# Reading the interface between a minibinder and a Flavobacterium DUF3137 protein

Target, a DUF3137 domain-containing protein from Flavobacterium: MKNQINIWQEFAKEAGGTFKEGYSWRSDSTEIEYKNWKIIFDNFTVWSGKYSSKTTRVIAPVALSNNFKFEIYREGFIRKIEKIFGAQDVEIGYPEFDKAFTIKSNNEFKIKTLLRNKEIRNLIESQNEINLQISDQKGIWEEKLPENEYELAYFMDGEIRSLDTLKSLLHLFKLLLDQLHQINSNN

Starting binder, 66 residues: DHEEIVEELVDYLENGNYRDFIDKYFYYKRRYKDSDDEDDKELVRAMAYLLFKLQRNPKKYKEYLQ

In silico complex, binder last:
């Protein structure tokens, strides 16, 4: 693992965000304010003995009044994991997207509305690896977030060293947050 | 087979054996890192998915890795 060029410092400058130096188990991060939302880019490192693996996270807290949740990940995910989460498969009516991705949501209408946006679909399709979700929990067996508090989150196993890729994810999050606001306002 | 591996990993998580889960994650990730087999790649992705769910609460994650 190398840190000579700090991607989070560079991305903060590029995107007009705030660099936050890491501490203990927290990585360095870039925080970007968009309207009344905060989008946080960082890493999480996992160790097993002398081995380590760095992952990338993008997280934006978001307020939703209608209990809307979803997960999107590339098709081929092992079915046994799905029993833990209980969400239902959705097909959104775009054949190439439906073939490439598994979509889980507790609200078929809202997820279809969200994914009707071609820019959102294109940005999702452009990611080599993607696990995108809205959840009211901080982990598999963690406490629920307070009422009406959710997290829009992206996860990838690996490091992102391309500013263009980070800008693409930022653009995706901005579009998602705008659409979630519209969907939440319209009920 | 991959289904048995997933069942073992899910059992670790359900029983709070997060250290065992992490150790197996690294074992299978290393074992399959150069594989062209799509089923092997799917297993690694499934393990990463479970890891991401766990790490969203880093305080609890750190408590179990002590």
């Amino acid at each position: 693992m190398k840190n000579q060029i700090n991607i989070w410092q560079e991305f903060a400058k590029e995107a007009g965000g705030t660099f936050k130096e890491g501490y203990s188990w927290r990585s360095d991060s870039t925080e970007i304010e968009y309207k009344n939302w905060k989008i946080i880019f960082d890493n999480f490192t996992v160790w097993s003995g002398k081995y380590s693996s760095k992952t990338t996270r993008v997280i934006a807290p978001v307020a939703l009044s209608n209990n809307f949740k979803f997960e999107i990940y590339r098709e081929g995910f092992i079915r046994k994991i799905e029993k833990i989460f209980g969400a239902q498969d959705v097909e959104i009516g775009y054949p190439e997207f439906d073939k490439a991705f598994t979509i889980k949501s507790n609200n078929e209408f809202k997820i279809k509305t969200l994914l009707r946006n071609k820019e959102i679909r294109n940005l999702i399709e452009s990611q080599n690896e993607i696990n995108l979700q809205i959840s009211d929990q901080k982990g598999i067996w963690e406490e629920k977030l307070p009422e009406n508090e959710y997290e829009l989150a992206y996860f990838m196993d690996g490091e992102i060293r391309s500013l263009d890729t980070l800008k693409s994810l930022l653009h995706l999050f901005k579009l998602l947050l705008d659409q979630l606001h519209q969907i939440n306002s319209n009920n | 087979d991959h289904e048995e591996i997933v069942e073992e990993l899910v059992d670790y998580l359900e029983n709070g054996n997060y250290r065992d889960f992490i150790d197996k994650y690294f074992y299978y990730k290393r074992r399959y890192k150069d594989s062209d087999d799509e089923d092997d790649k799917e297993l690694v992705r499934a393990m990463a998915y479970l890891l991401f769910k766990l790490q969203r609460n880093p305080k609890k994650y750190k408590e179990y890795l002590q």

The target site spans strands bearing Phe44, Val46, Phe155 and the acidic Glu151 and Asp157, a helix bearing Ile81, and neighboring loops. All structures and binding outcomes here come from computation, not experiment.

Each step makes replacements in the current lead, initially the starting binder. Below, residues belong to the binder unless assigned to the target.

## Ala46Val/Tyr49Trp

Problem: What does Ala46Val/Tyr49Trp do in helix 3?

Solution: Predicted affinity falls. Trp49 reaches target Tyr73 but loses tyrosine's hydrogen bond to target Glu71, while position 46 loses target Ile81. Either larger side chain may fit poorly.

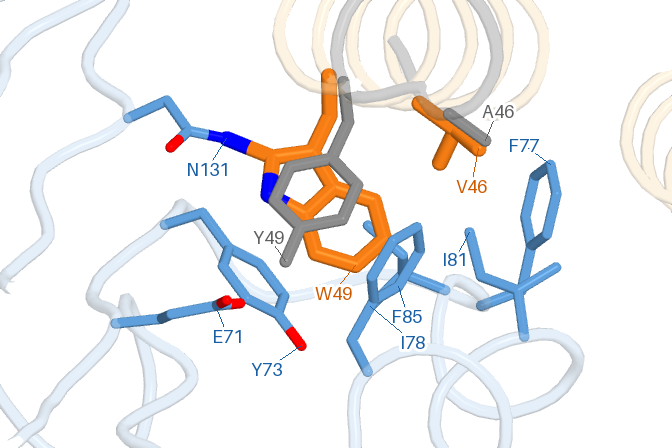
Ala46Val/Tyr49Trp, with old side chains gray, new ones orange, and target residues including Glu71, Tyr73 and Ile81 blue. Only one of the repeated predictions is pictured each time, with dashes for its possible hydrogen bonds; the discussion ignores those that don't recur across predictions.

## Tyr25His/Lys29Asn

Problem: How does Tyr25His/Lys29Asn fare in helix 2?

Solution: Computed binding is about unchanged, and the current lead stays. Tyr25's hydrogen bond and Lys29's salt bridge to target Asp157 both vanish, suggesting that together they contribute little.

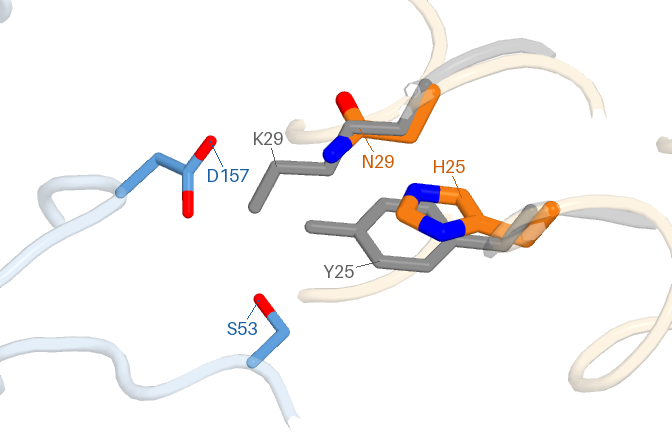
Tyr25His/Lys29Asn beside target Ser53 and Asp157.

## Tyr25Leu/Lys29Glu/Leu50Tyr

Problem: What follows from Tyr25Leu/Lys29Glu/Leu50Tyr, across helices 2 and 3?

Solution: Predicted affinity decreases sharply, and the binder cannot be placed reliably. Glu29 might repel target Asp157, or Tyr50 might crowd target Ile81, where leucine rests; neither effect is isolated.

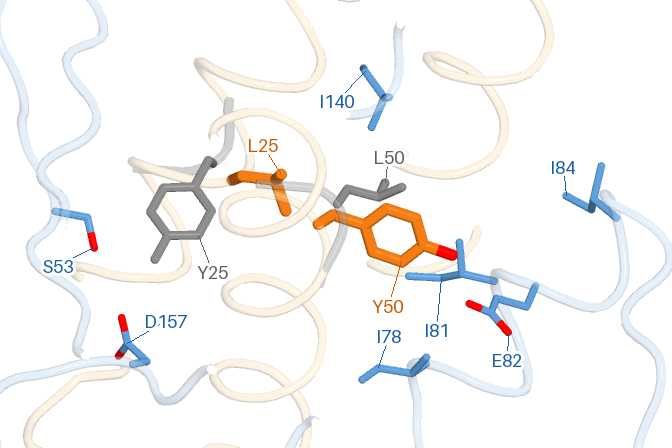
Tyr25Leu and Leu50Tyr with target Ile81 and Asp157.

## Val6Thr/Lys29Arg/Arg56Ile

Problem: What does Val6Thr/Lys29Arg/Arg56Ile do across helices 1 to 3?

Solution: The modelled interaction gets much weaker, leaving the binding geometry uncertain. Isoleucine cannot reproduce Arg56's salt bridge to target Glu151, a plausible cause, though Thr6 also adds polarity where valine meets target Ile78.

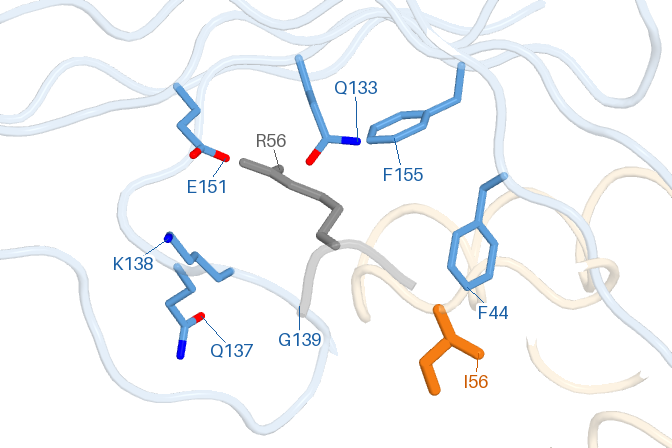
Arg56Ile, overlaid on the earlier pose, with target Gln133, Glu151 and Phe155.

## Leu50Glu

Problem: How does helix 3 respond to Leu50Glu?

Solution: Computed binding goes down, and no dependable complex emerges. Leu50 lies against target Ile81, so the likely cost is putting charge on a hydrophobic surface.

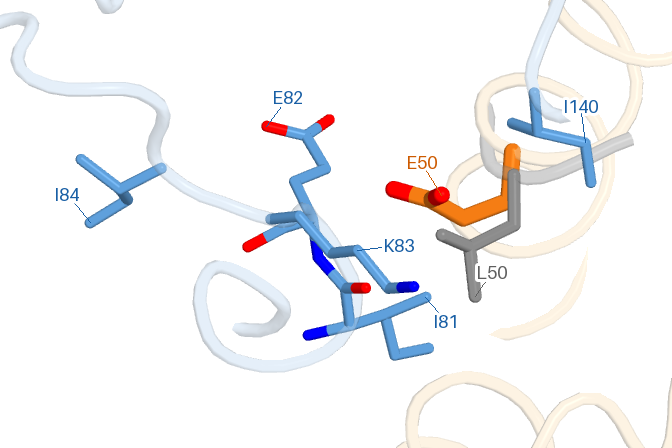
Leu50Glu near target Ile81, Glu82 and Ile84.

## Leu50Glu/Leu51Asp

Problem: What about Leu50Glu/Leu51Asp, which also changes the next residue?

Solution: Predicted affinity falls steeply, again without a trustworthy structure. Leu51 normally covers target Val46. The drop exceeds that of Leu50Glu alone, suggesting this nonpolar spot also resists an acid.

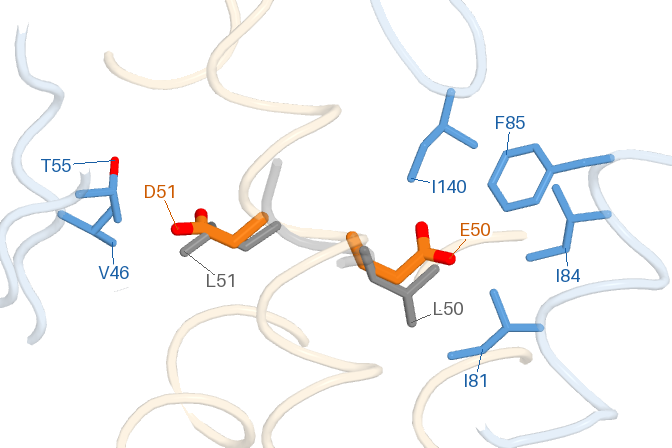
Leu50Glu/Leu51Asp, overlaid on the earlier pose, with target Val46 and Ile81.

## Tyr49His

Problem: What comes of Tyr49His, a smaller ring in helix 3?

Solution: Predicted affinity rises, making this the current lead. Histidine trades the hydrogen bond to target Glu71 for bonds to target Glu82 and Asn131, and meets target Tyr73. A compact polar ring may better suit this partly polar pocket.

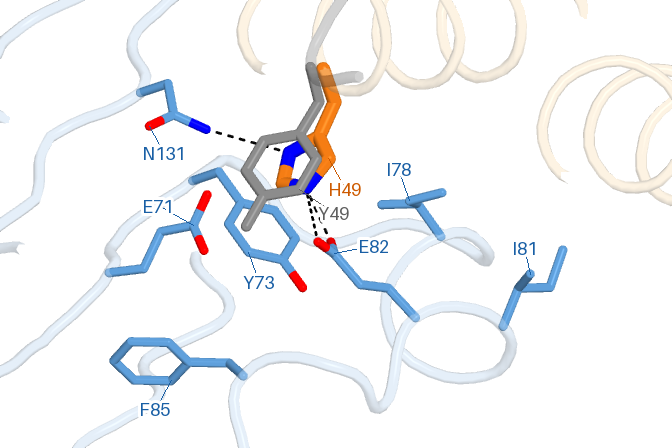
Tyr49His among target Glu71, Tyr73, Glu82 and Asn131.

## Ala48Tyr/Lys59Glu

Problem: How does Ala48Tyr/Lys59Glu fare in helices 3 and 4?

Solution: The pair is computed to be unfavorable. Tyr48 adds a hydrogen bond to the target's Met156 backbone, but Phe52 loses target Met156 and Asp157, perhaps through crowding. Position 59 still touches target Trp25.

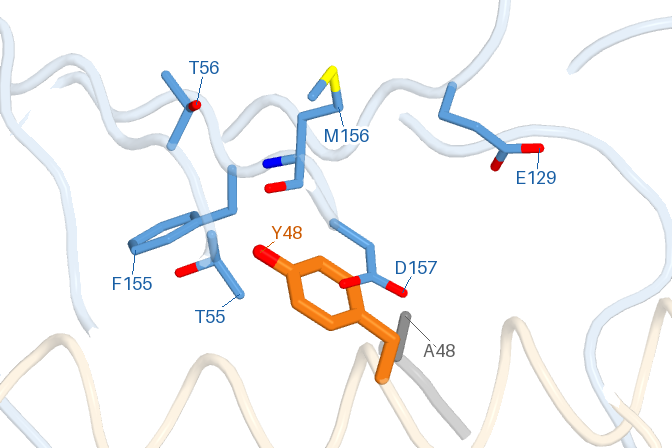
Ala48Tyr beside target Phe155, Met156 and Asp157.

## Phe26Tyr/Arg30Glu

Problem: What does Phe26Tyr/Arg30Glu do in helix 2?

Solution: Computed binding goes far down. Position 26 loses target Trp47, Ser48 and Ser52, and position 30 leaves target Tyr51. The added hydroxyl, the reversed charge or both may disturb packing along these strands.

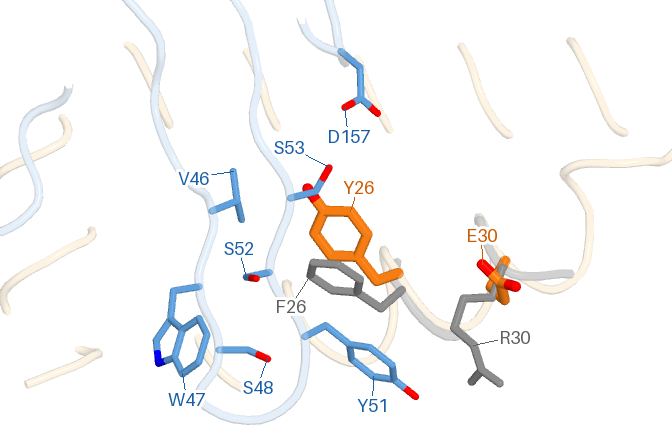
Phe26Tyr/Arg30Glu with target Trp47, Ser48 and Tyr51.

## Lys29Tyr

Problem: What happens with Lys29Tyr in helix 2?

Solution: The modelled interaction gets weaker. Lysine's salt bridge to target Asp157 becomes a hydrogen bond, and its bond to target Ser53 disappears. Tyr25His/Lys29Asn tolerates losing lysine's contacts, so the ring's fit may be the difficulty.

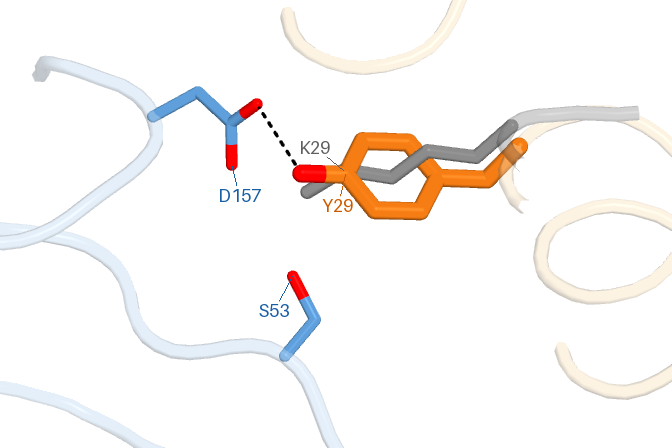
Lys29Tyr beside target Ser53 and Asp157.

## Phe26Leu/Lys29Tyr

Problem: How do the replacements Phe26Leu/Lys29Tyr, a helical turn apart, behave together?

Solution: Predicted affinity increases, and both join the current lead. Leu26 keeps phenylalanine's partners except target Tyr51, while Tyr29 lies against target Ser53 and Asp157, hydrogen-bonding to the latter. Since Lys29Tyr alone loses ground, leucine makes the difference here, possibly by giving the ring room.

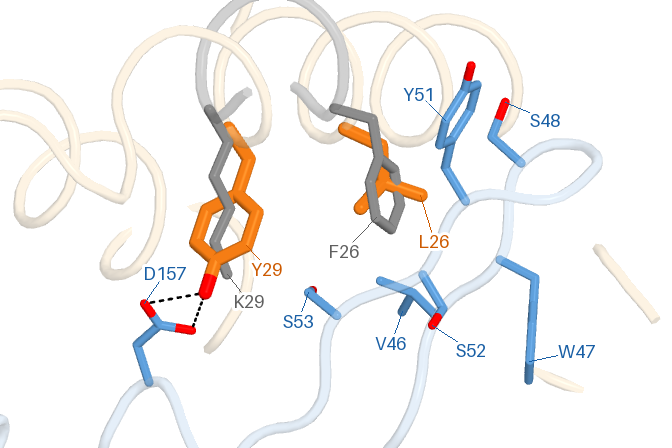
Phe26Leu/Lys29Tyr with target Val46, Tyr51, Ser53 and Asp157.

## Leu26Val/Phe52Tyr/Arg56Ser

Problem: What results from Leu26Val/Phe52Tyr/Arg56Ser in helices 2 and 3?

Solution: Predicted affinity decreases. Ser56 retains a hydrogen bond to target Gln133 but loses target Glu151 and Phe155, and Val26 loses target Val46. Shortening these side chains may outweigh Tyr52's new bond to the target's Asp157 backbone.

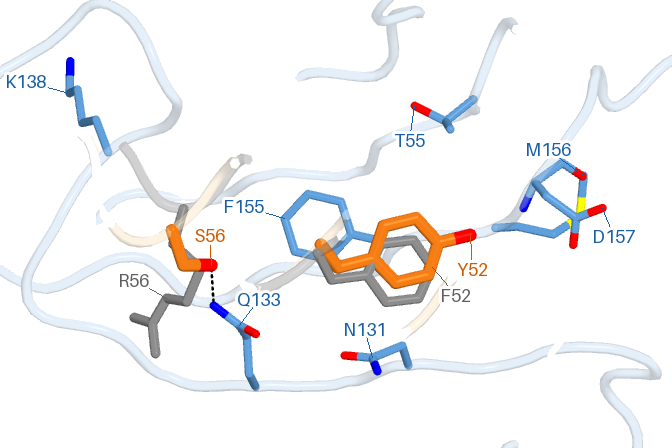
Phe52Tyr and Arg56Ser, with the old binder overlaid, near target Gln133, Phe155 and Asp157.

## Ile22Val/Leu51Met/Tyr61Phe

Problem: What does Ile22Val/Leu51Met/Tyr61Phe do across helices 2 to 4?

Solution: The modelled interaction gets stronger, and all three carry forward. Each position touches target Val46 before and after; Phe61 keeps target Phe44 but leaves target Trp141. Hydrophobic fit may improve, though the contacts reveal no clear cause.

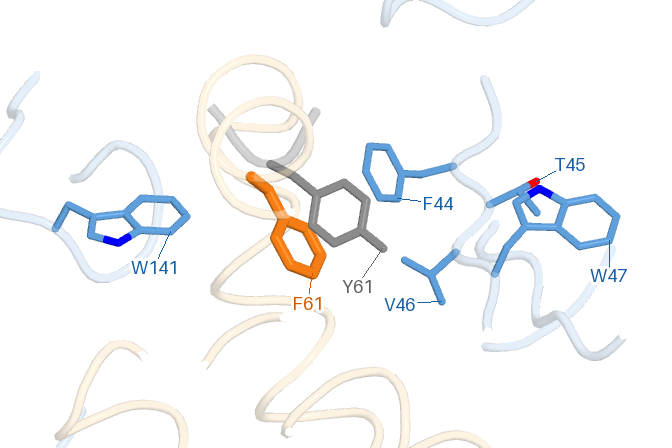
Tyr61Phe near target Phe44, Val46 and Trp141.

## Tyr25Asn/Lys62Leu

Problem: How does Tyr25Asn/Lys62Leu fare in helices 2 and 4?

Solution: Computed binding goes down. Leu62 still meets target Trp25 and Phe44 but lacks lysine's hydrogen bond to the target's Thr45 backbone. That may matter more than losing Tyr25's glancing contacts, though neither replacement is tested alone.

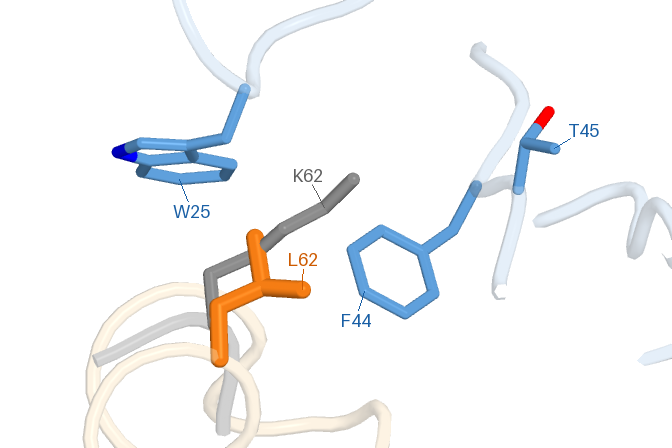
Lys62Leu with target Trp25, Phe44 and Thr45.

## Glu7Lys/Met51Gln/Arg56Leu

Problem: What follows from Glu7Lys/Met51Gln/Arg56Leu in helices 1 and 3?

Solution: Predicted affinity falls. Positions 7 and 56 lose salt bridges to target Lys80 and Glu151, respectively. Gln51 exchanges nonpolar contact with target Val46 for a hydrogen bond to target Thr55. Any of these could contribute.

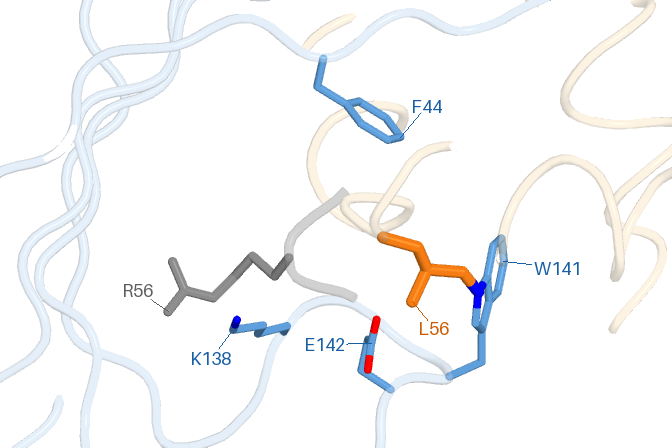
Arg56Leu, with the old binder overlaid, near target Lys138 and Trp141.

## Arg45Tyr/Lys62Leu

Problem: What comes of Arg45Tyr/Lys62Leu in helices 3 and 4?

Solution: This step is computed to be unfavorable. Tyr45 swaps a salt bridge with target Glu129 for hydrogen bonds to the target backbone at Arg74 and Ile130. Leu62 again loses target Thr45, and Arg56 loses target Glu151, so the polar losses may outweigh the gains.

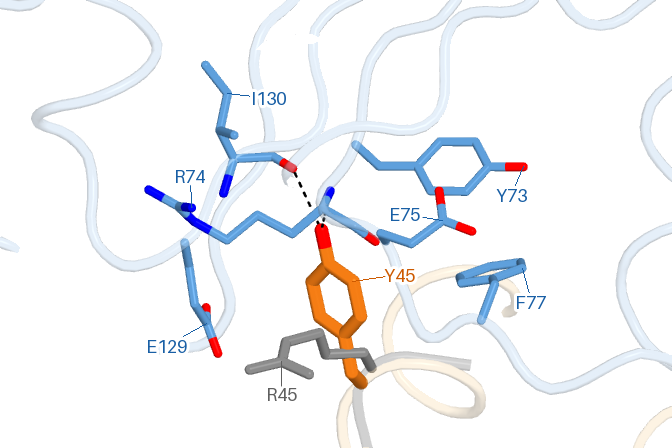
Arg45Tyr beside target Arg74, Glu129 and Ile130.

## What this target wants

The best design carries Ile22Val/Phe26Leu/Lys29Tyr/Tyr49His/Leu51Met/Tyr61Phe. Its predicted binding is far stronger than the starting binder's, and its interface is modelled with confidence.

Final sequence: DHEEIVEELVDYLENGNYRDFVDKYLYYYRRYKDSDDEDDKELVRAMAHLMFKLQRNPKKFKEYLQ

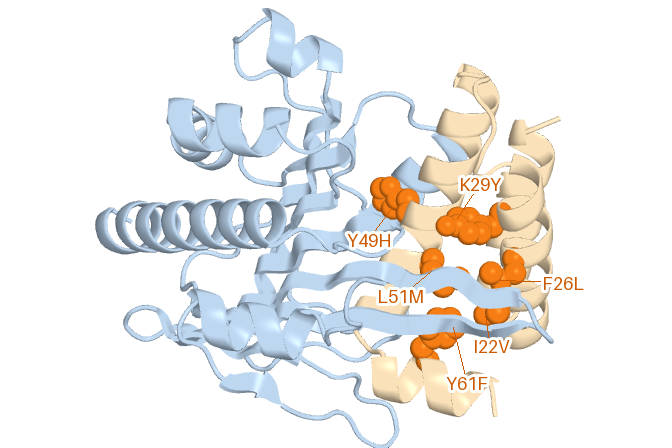
The final complex, with the target pale blue, the binder pale orange and replaced side chains as orange spheres.

The predictions favor a hydrophobic center: Val22, Leu26, Met51 and Phe61 around target Val46, Leu50 against target Ile81, and Phe52 against target Phe155. They prefer compact histidine at 49, and tyrosine at 29 when leucine occupies 26. Around that center, they favor keeping long basic side chains: Arg56 for target Glu151 and, more tentatively, Arg30, Arg45 and Lys62, all judged only from combined replacements.

They disfavor acids at 50 and 51. Combinations that shorten Arg56, enlarge 48 or 49, or pair Tyr26 with Glu30 also lower predicted affinity, sometimes despite new contacts.